The target is an AMED_5909 family protein from Allokutzneria.

Target sequence: MRVTTWSQAMGVRTLRDAHEAVRQLRPAPDAPLRDWRDFHERSAAVYTQVADVDRGHHHEALYWVNRDTERAHDFAQLIDRAIRGPR

Starting antibody Fv: VH: EVKLEESGGGLVQPGGSMKLSCVASGFIVSDRFMNWVRQSPEKGLEWVAEIMMKSPGGGTHYAESVKGRFTISRDDSKSSVYLQMNNLRPEDTGIYYCTRTHHGAFKYWGQGTLVTVSA VL: DIVLTQSPASLAVSLGQRATISCRASESLDDSAGGEFNWFQQKPGQPPKLLIYSTSMLASGVPARFSGSGSGTDFSLNIHPMEEDDIAMYFCQQHFKMPQTFGGGTKLEIK

Predicted starting complex, target first:
Amino acid sequence: MRVTTWSQAMGVRTLRDAHEAVRQLRPAPDAPLRDWRDFHERSAAVYTQVADVDRGHHHEALYWVNRDTERAHDFAQLIDRAIRGPR
Amino acid sequence: EVKLEESGGGLVQPGGSMKLSCVASGFIVSDRFMNWVRQSPEKGLEWVAEIMMKSPGGGTHYAESVKGRFTISRDDSKSSVYLQMNNLRPEDTGIYYCTRTHHGAFKYWGQGTLVTVSA
Amino acid sequence: DIVLTQSPASLAVSLGQRATISCRASESLDDSAGGEFNWFQQKPGQPPKLLIYSTSMLASGVPARFSGSGSGTDFSLNIHPMEEDDIAMYFCQQHFKMPQTFGGGTKLEIK
């Protein structure tokens, strides 16, 4: 399965396809912090949708929602610190 | 400043029980993945248990070797995470670390508490 | 479970030279979403200290002489130039597939 947009990723219907779609949309290691924050937010949305439609993997999908939510918050904090600088 | 301090370790006989505590400061424990990781000379570093952020979804997960015997829990009012260990075995011997994630990695570790399971 | 095999088990490096520690996964990690490959340093009597997260991201406060790389089954930690403060045990860790697993460690010494 080839995925190049988040619109395509939101259409997956299984946890396995969600993993593959999210992997294909992962930013480069040196991407801007905002790209990483957005990646985790959008990834959480994909797993949220999959938790509803892939009933055999409901709790597993919610694990990834929880994980991505935490990471998005971590990047948001880094972005805030970069804008304000050291205090 | 994030700080973690484990306690509750000691000597216990096989089949016994023990409860470890991890007191956290500098953050809200229910807003983070919290983990127990143990270390022994024989097996090295082993992930033992995790408790997810309370929301969304929440939940706990365990290494297969401890499933059914260990329970991770938290108490936000005490800023603490616990590991209840039942039916202990000699292979559970090790230093038990409480950890908190940052960017998905174990950045914050306590000093560890030693658990020795020996007849 | 993913087995991480570190090599070498022990490594002695002269001050100022390059140290390279390898970690091989028992199966490819390329097909896992959002996973992390991390490196830790541990000195006697201390908990592990995070050095590298997400394969190549330097943790806050870690000197730039540390770097990480890899994909699939093959990952490495590089230290250049080697300094006295770098004498320690080093562990790799994966969080691509549950359960999370660690490598067996590499002892790094001054030659």

All structures and binding effects described here are computed predictions rather than measurements.

The first variant is L:Ser32→Pro/L:His95→Arg (H: and L: mark the antibody's heavy and light chains, target residues have no prefix, and each chain is numbered sequentially). Predicted affinity is higher. In CDR-L1, the serine only grazes Arg23, whereas the proline rests against His19, Val22 and Trp64 and has a backbone hydrogen bond with Arg26. Nearby, L:Asp30 and L:Asp31 gain salt bridges. L:Arg95 loses the histidine's hydrogen bond to Tyr63 and brings a positive charge near Arg71, so the proline's nonpolar fit seems the likelier benefit. Both swaps enter the working design.

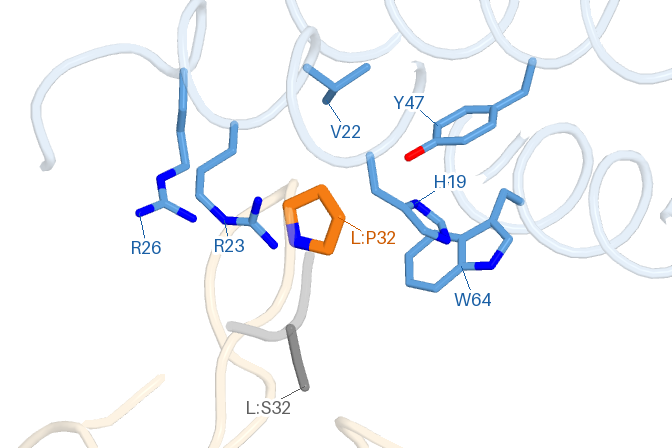
L:Ser32→Pro near His19, Val22 and Trp64, with the old side chain in gray overlaid on the new pose, the new one in orange and target residues in blue. In every panel, a dashed line is a polar contact in that particular model; some don't hold up in repeat predictions, and the text doesn't count them.

With H:Arg32→Lys/L:Pro32→Arg, predicted affinity is lower than for the working design. The lysine keeps the salt bridge to Asp74 but not the one to Glu70. L:Arg32 finds no lasting contact where the proline lay, and the L:Asp30 bridge to Arg23 disappears. A long cation plausibly suits this patch poorly, with Arg23 and Arg26 so close.

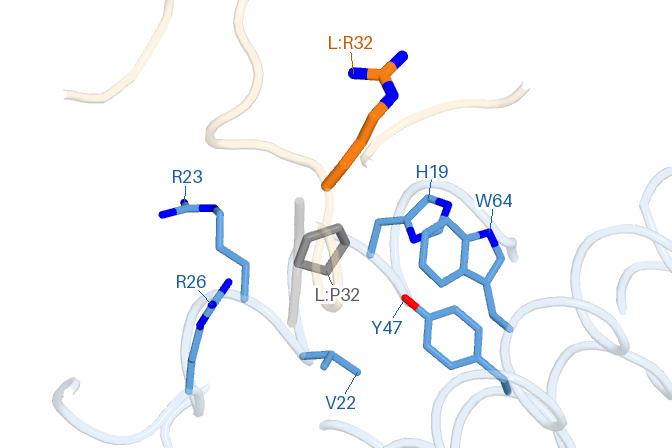
L:Pro32→Arg, shown with His19, Val22, Arg23, Arg26 and Trp64.

L:Ala33→Tyr/L:Met98→Leu is favored by the calculation. The alanine reaches only Phe39, while the tyrosine also meets His40, Trp64, Asp68 and Arg71, and hydrogen bonds to both the side chain and backbone of Asp68. A ring tipped with a hydroxyl seems well matched to this partly aromatic, partly polar pocket. In CDR-L3, L:Leu98 adds a Tyr63 contact that the methionine lacks and may share the credit. Both swaps are kept.

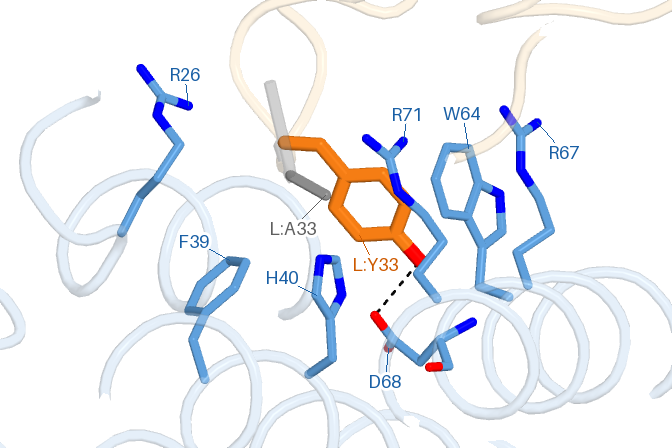
L:Ala33→Tyr among Phe39, His40, Trp64, Asp68 and Arg71.

The predicted effect of H:His103→Trp/L:Arg95→Asp is strongly negative. The tryptophan retains the histidine's CDR-H3 contacts and adds Leu78, and the aspartate replaces a like-charge approach to Arg67 with a salt bridge. Elsewhere, only the packing of H:Met53 against Asn66 is lost. These contacts do not explain so large a drop, and the working design stays as it is.

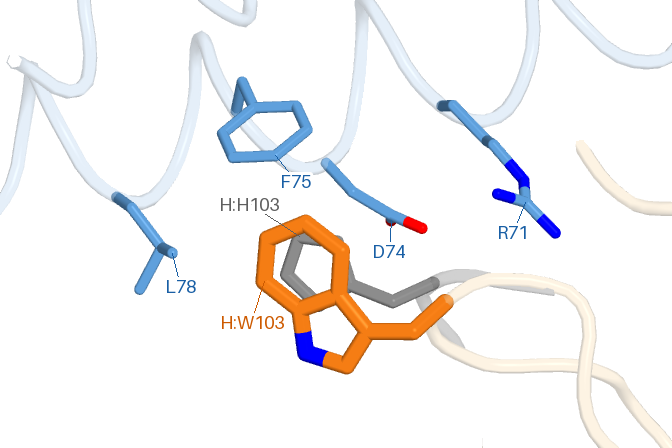
H:His103→Trp beside Arg71, Asp74, Phe75 and Leu78.

L:Tyr33→Leu/L:Phe96→Tyr is computed to be unfavorable. The leucine still touches Phe39, Trp64 and Asp68, but it misses His40 and has no hydroxyl to offer Asp68. In CDR-L3, L:Tyr96 only skims Trp64, against which the phenylalanine sits firmly. Either loss could matter, and neither swap is kept.

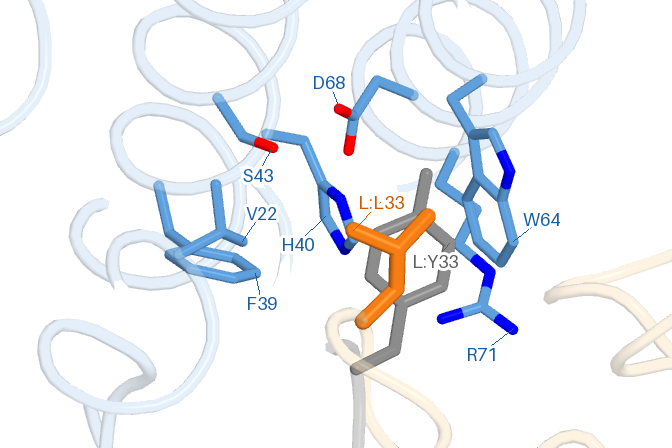
L:Tyr33→Leu with Phe39, His40, Trp64 and Asp68.

L:Arg95→Thr/L:Phe96→Tyr leaves predicted affinity about the same. The threonine keeps the backbone hydrogen bond with Arg67 and removes the like charge, while L:Tyr96 now lies against Trp64 and has its own backbone bond with Arg67. This suggests that losing L:Tyr33 is the main cost in the previous variant, although the two swaps here could offset each other. The working design is unchanged.

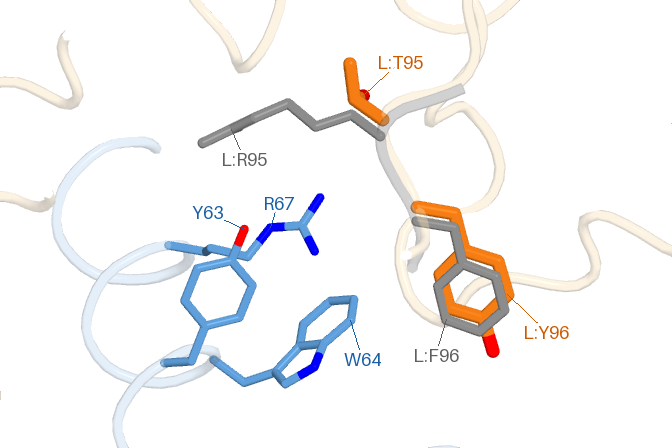
L:Arg95→Thr/L:Phe96→Tyr next to Tyr63, Trp64 and Arg67.

For H:Met53→Leu/H:Pro56→Leu/H:His103→Leu, the predicted effect is positive. The two CDR-H2 leucines cover much the same stretch of helix as their predecessors, from Val65 to Glu70, though each gives up an interaction with Asn66. H:Leu103 loses a backbone bond with Arg71 but reaches Leu78 as well as Asp74 and Phe75. An aliphatic side chain may suit that hydrophobic surface, but its contribution is not isolated, and tryptophan also reaches Leu78 in a disfavored variant. All three leucines are carried forward.

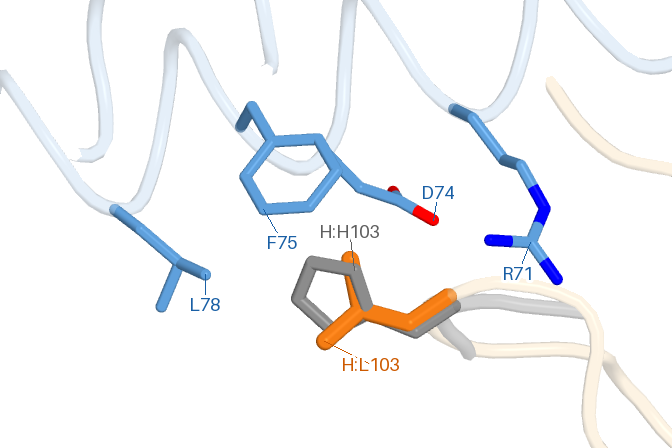
H:His103→Leu alongside Arg71, Asp74, Phe75 and Leu78.

H:Phe33→Lys/L:Tyr33→Ser gives much lower predicted affinity. In CDR-H1, the phenylalanine lies across Tyr63, Asn66, Arg67 and Glu70, and the lysine keeps only the Asn66 packing and a backbone bond with Glu70. H:Met52 and H:His61 also lose Tyr63. The serine hydrogen bonds to Arg67 and Arg71 but leaves most of the tyrosine's pocket empty. The new polar contacts apparently cannot replace two well-seated rings, and the variant is dropped.

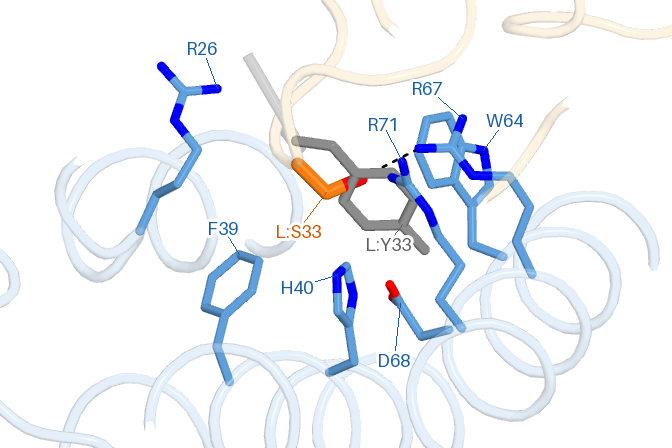
L:Tyr33→Ser amid Phe39, Trp64, Arg67, Asp68 and Arg71.

The calculation is roughly indifferent to L:Asp30→Glu/L:Arg95→His. The glutamate has the aspartate's charge but loses its hold on Arg23, salt bridge included. The histidine recovers the hydrogen bond to Tyr63 and settles against Arg67. A loss in one loop may balance a gain in the other, and neither swap is adopted.

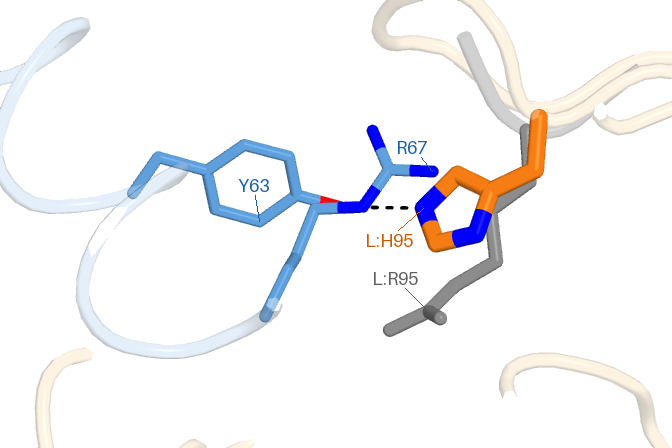
L:Arg95→His with Tyr63 and Arg67.

L:Tyr33→His/L:Gly34→Lys is disfavored by the calculation. The histidine still hydrogen bonds to Asp68 and picks up Val22, Ser43 and Tyr47, but gives up His40, Arg67 and Arg71. The lysine lies against Arg26, another cation, while L:Pro32 and L:Phe96 both lose Trp64. The loop seems to fit less well overall, so the working design stands.

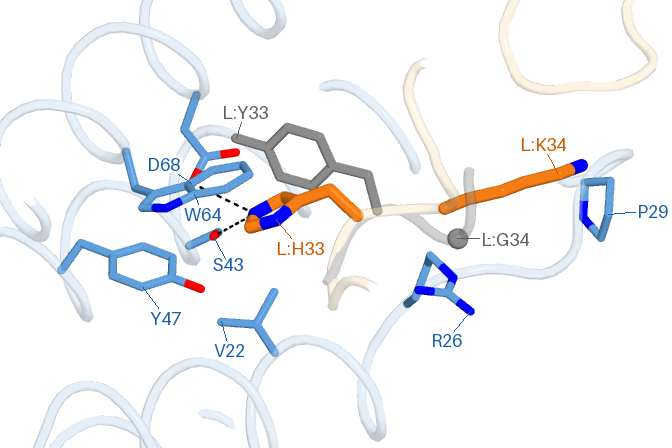
L:Tyr33→His/L:Gly34→Lys near Arg26, Ser43, Tyr47, Trp64 and Asp68.

With H:Gly104→Ala/L:Pro32→His, the predicted effect is negative. The added methyl group at H:104 makes firmer contact with Arg71. The histidine, however, loses the proline's Val22 contact, and neighboring L:Tyr33 loses Arg67 and its bond to the Asp68 backbone. Proline's rigid ring may help to position the tyrosine. Both swaps are set aside.

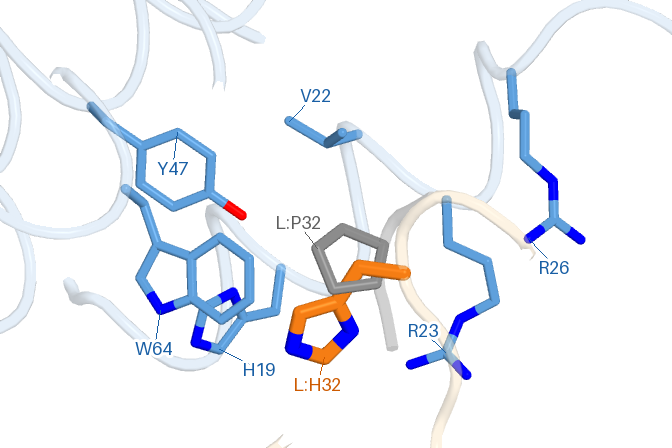
L:Pro32→His beside His19, Val22, Arg26 and Trp64.

L:Asp31→Ser/L:Thr55→Ala/L:Arg95→Asn is computed to be favorable. L:Ser31 has a backbone hydrogen bond with Arg26, which the aspartate only brushes. L:Asn95 keeps the backbone bond with Arg67 without placing a positive charge beside it. L:55, in CDR-L2, has no consistent target contact in either form, and elsewhere H:His102 gains contact with Asp74. Charge relief may help, but earlier variants that remove L:Arg95 bring no gain, so it is unlikely to be the whole explanation. All three swaps join the working design.

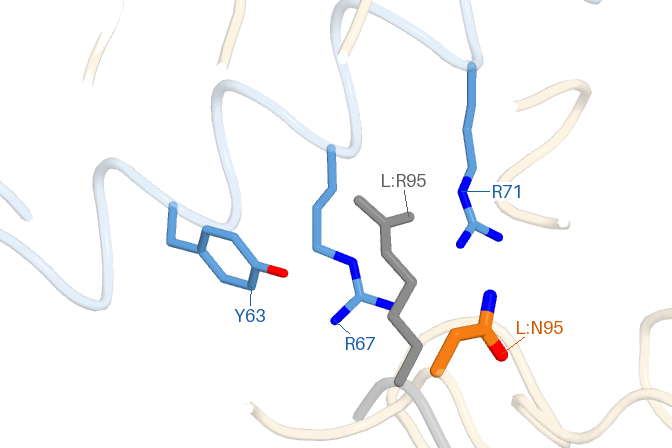
L:Arg95→Asn, shown with Tyr63, Arg67 and Arg71.

H:Leu53→Arg/L:Tyr33→Ala is strongly disfavored by the calculation. The alanine makes only glancing contacts in the pocket that the tyrosine fills, and the Asp68 hydrogen bonds vanish. The arginine touches Glu70 without forming a salt bridge, and loses the leucine's Thr69 contact and backbone bond with Asn66. Both swaps probably contribute, and neither is retained.

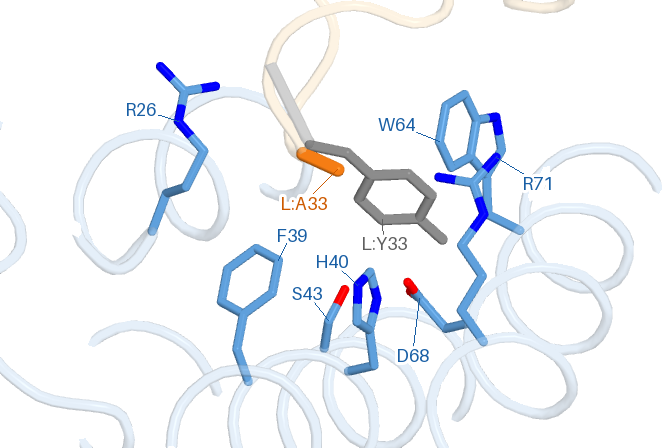
L:Tyr33→Ala among Phe39, His40, Trp64, Asp68 and Arg71.

For H:Arg32→Gln/H:Leu103→Phe, predicted affinity is far lower. Neutral glutamine cannot make the arginine's salt bridges to Glu70 and Asp74, and adjacent H:Phe33 loses Tyr63, Arg67 and its backbone bond with Glu70. H:Phe103 keeps the leucine's contacts and adds a backbone bond with Arg71. The visible damage thus points to CDR-H1, though a cost from the larger ring cannot be excluded. The variant is discarded.

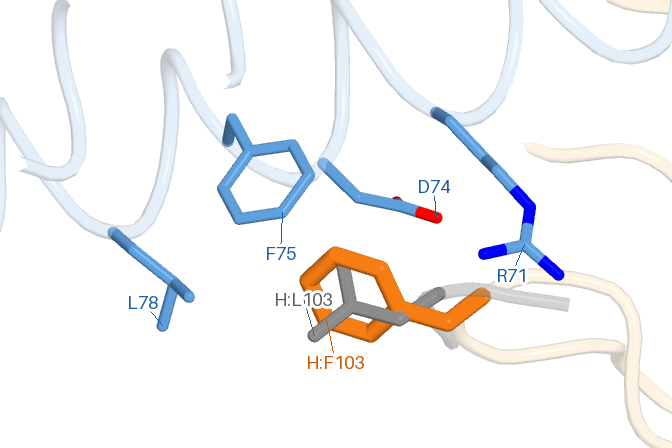
H:Leu103→Phe next to Arg71, Asp74, Phe75 and Leu78.

H:Phe33→His/L:Ser31→Asp/L:Phe96→Leu has a negative predicted effect. The histidine holds on to Asn66 and Glu70 but not Tyr63 or Arg67. Both light-chain positions keep their contacts, although L:Glu36 loses a salt bridge to Arg67. As with lysine, a more polar residue at H:33 appears to cover the helix less well than phenylalanine. None of these swaps is kept.

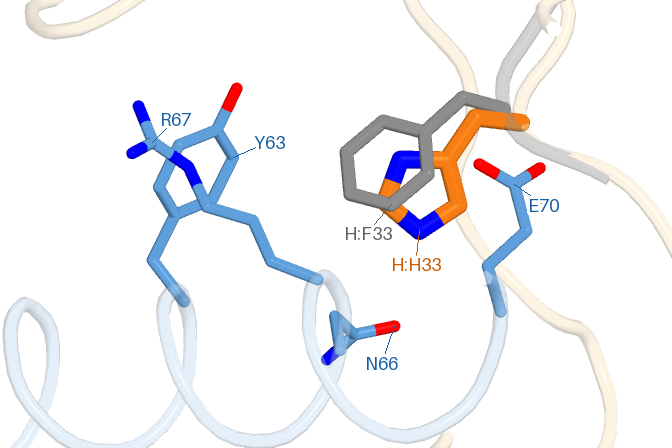
H:Phe33→His with Tyr63, Asn66, Arg67 and Glu70.

H:Glu50→Ile/L:Pro32→Trp is computed to be highly unfavorable and is not adopted. Either residue at H:50 scarcely reaches Tyr63. The tryptophan retains His19 and Trp64 but loses Val22 and the backbone bond with Arg26. L:Ser31 also loses Arg26, L:Tyr33 loses His40, and H:His102 loses Asp74. The bulky ring probably displaces CDR-L1, though the isoleucine could have effects within the antibody.

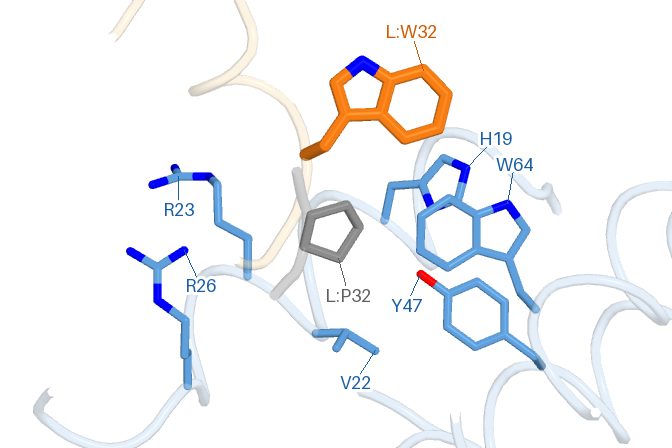
L:Pro32→Trp near His19, Val22, Arg26 and Trp64.

The best design overall is the working design carrying H:Met53→Leu/H:Pro56→Leu/H:His103→Leu and L:Asp31→Ser/L:Ser32→Pro/L:Ala33→Tyr/L:Thr55→Ala/L:His95→Asn/L:Met98→Leu. Its predicted affinity is far higher than that of the starting Fv, and its interface is modelled with confidence.

Final sequence: VH: EVKLEESGGGLVQPGGSMKLSCVASGFIVSDRFMNWVRQSPEKGLEWVAEIMLKSLGGGTHYAESVKGRFTISRDDSKSSVYLQMNNLRPEDTGIYYCTRTHLGAFKYWGQGTLVTVSA VL: DIVLTQSPASLAVSLGQRATISCRASESLDSPYGGEFNWFQQKPGQPPKLLIYSASMLASGVPARFSGSGSGTDFSLNIHPMEEDDIAMYFCQQNFKLPQTFGGGTKLEIK

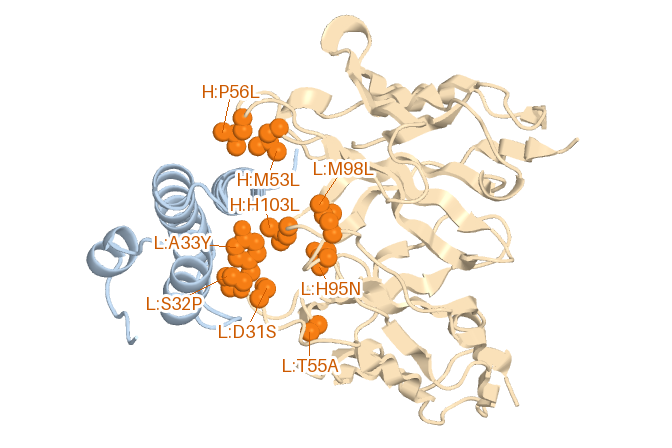
The whole final complex, with the target in pale blue, the antibody in pale orange and side chains that differ from the start as orange spheres.

Against this target, the predictions favor a light chain anchored by L:Pro32 and L:Tyr33: a compact, rigid residue against His19, Val22 and Trp64, followed by an aromatic ring that fills the pocket at Phe39 and hydrogen bonds to Asp68. Acidic L:Asp30 and L:Glu36 pair with the surrounding target arginines. In CDR-L3, neutral L:Asn95 sits by Arg67, while hydrophobic L:Phe96 and L:Leu98 cover Trp64 and Tyr63.

On the heavy chain, they favor H:Arg32 bridging Glu70 and Asp74, H:Phe33 lying across the helix from Tyr63 to Glu70, leucines at H:53 and H:56 near Thr69, and H:Leu103 against Phe75 and Leu78.

Every variant that replaces L:Pro32, L:Tyr33, H:Arg32 or H:Phe33 has lower predicted affinity, as do those with tryptophan or phenylalanine at H:103, although each swap is seen only alongside others. The calculations therefore argue against bulk at L:32, smaller residues at L:33, polar residues at H:33 and giving up either salt bridge at H:32.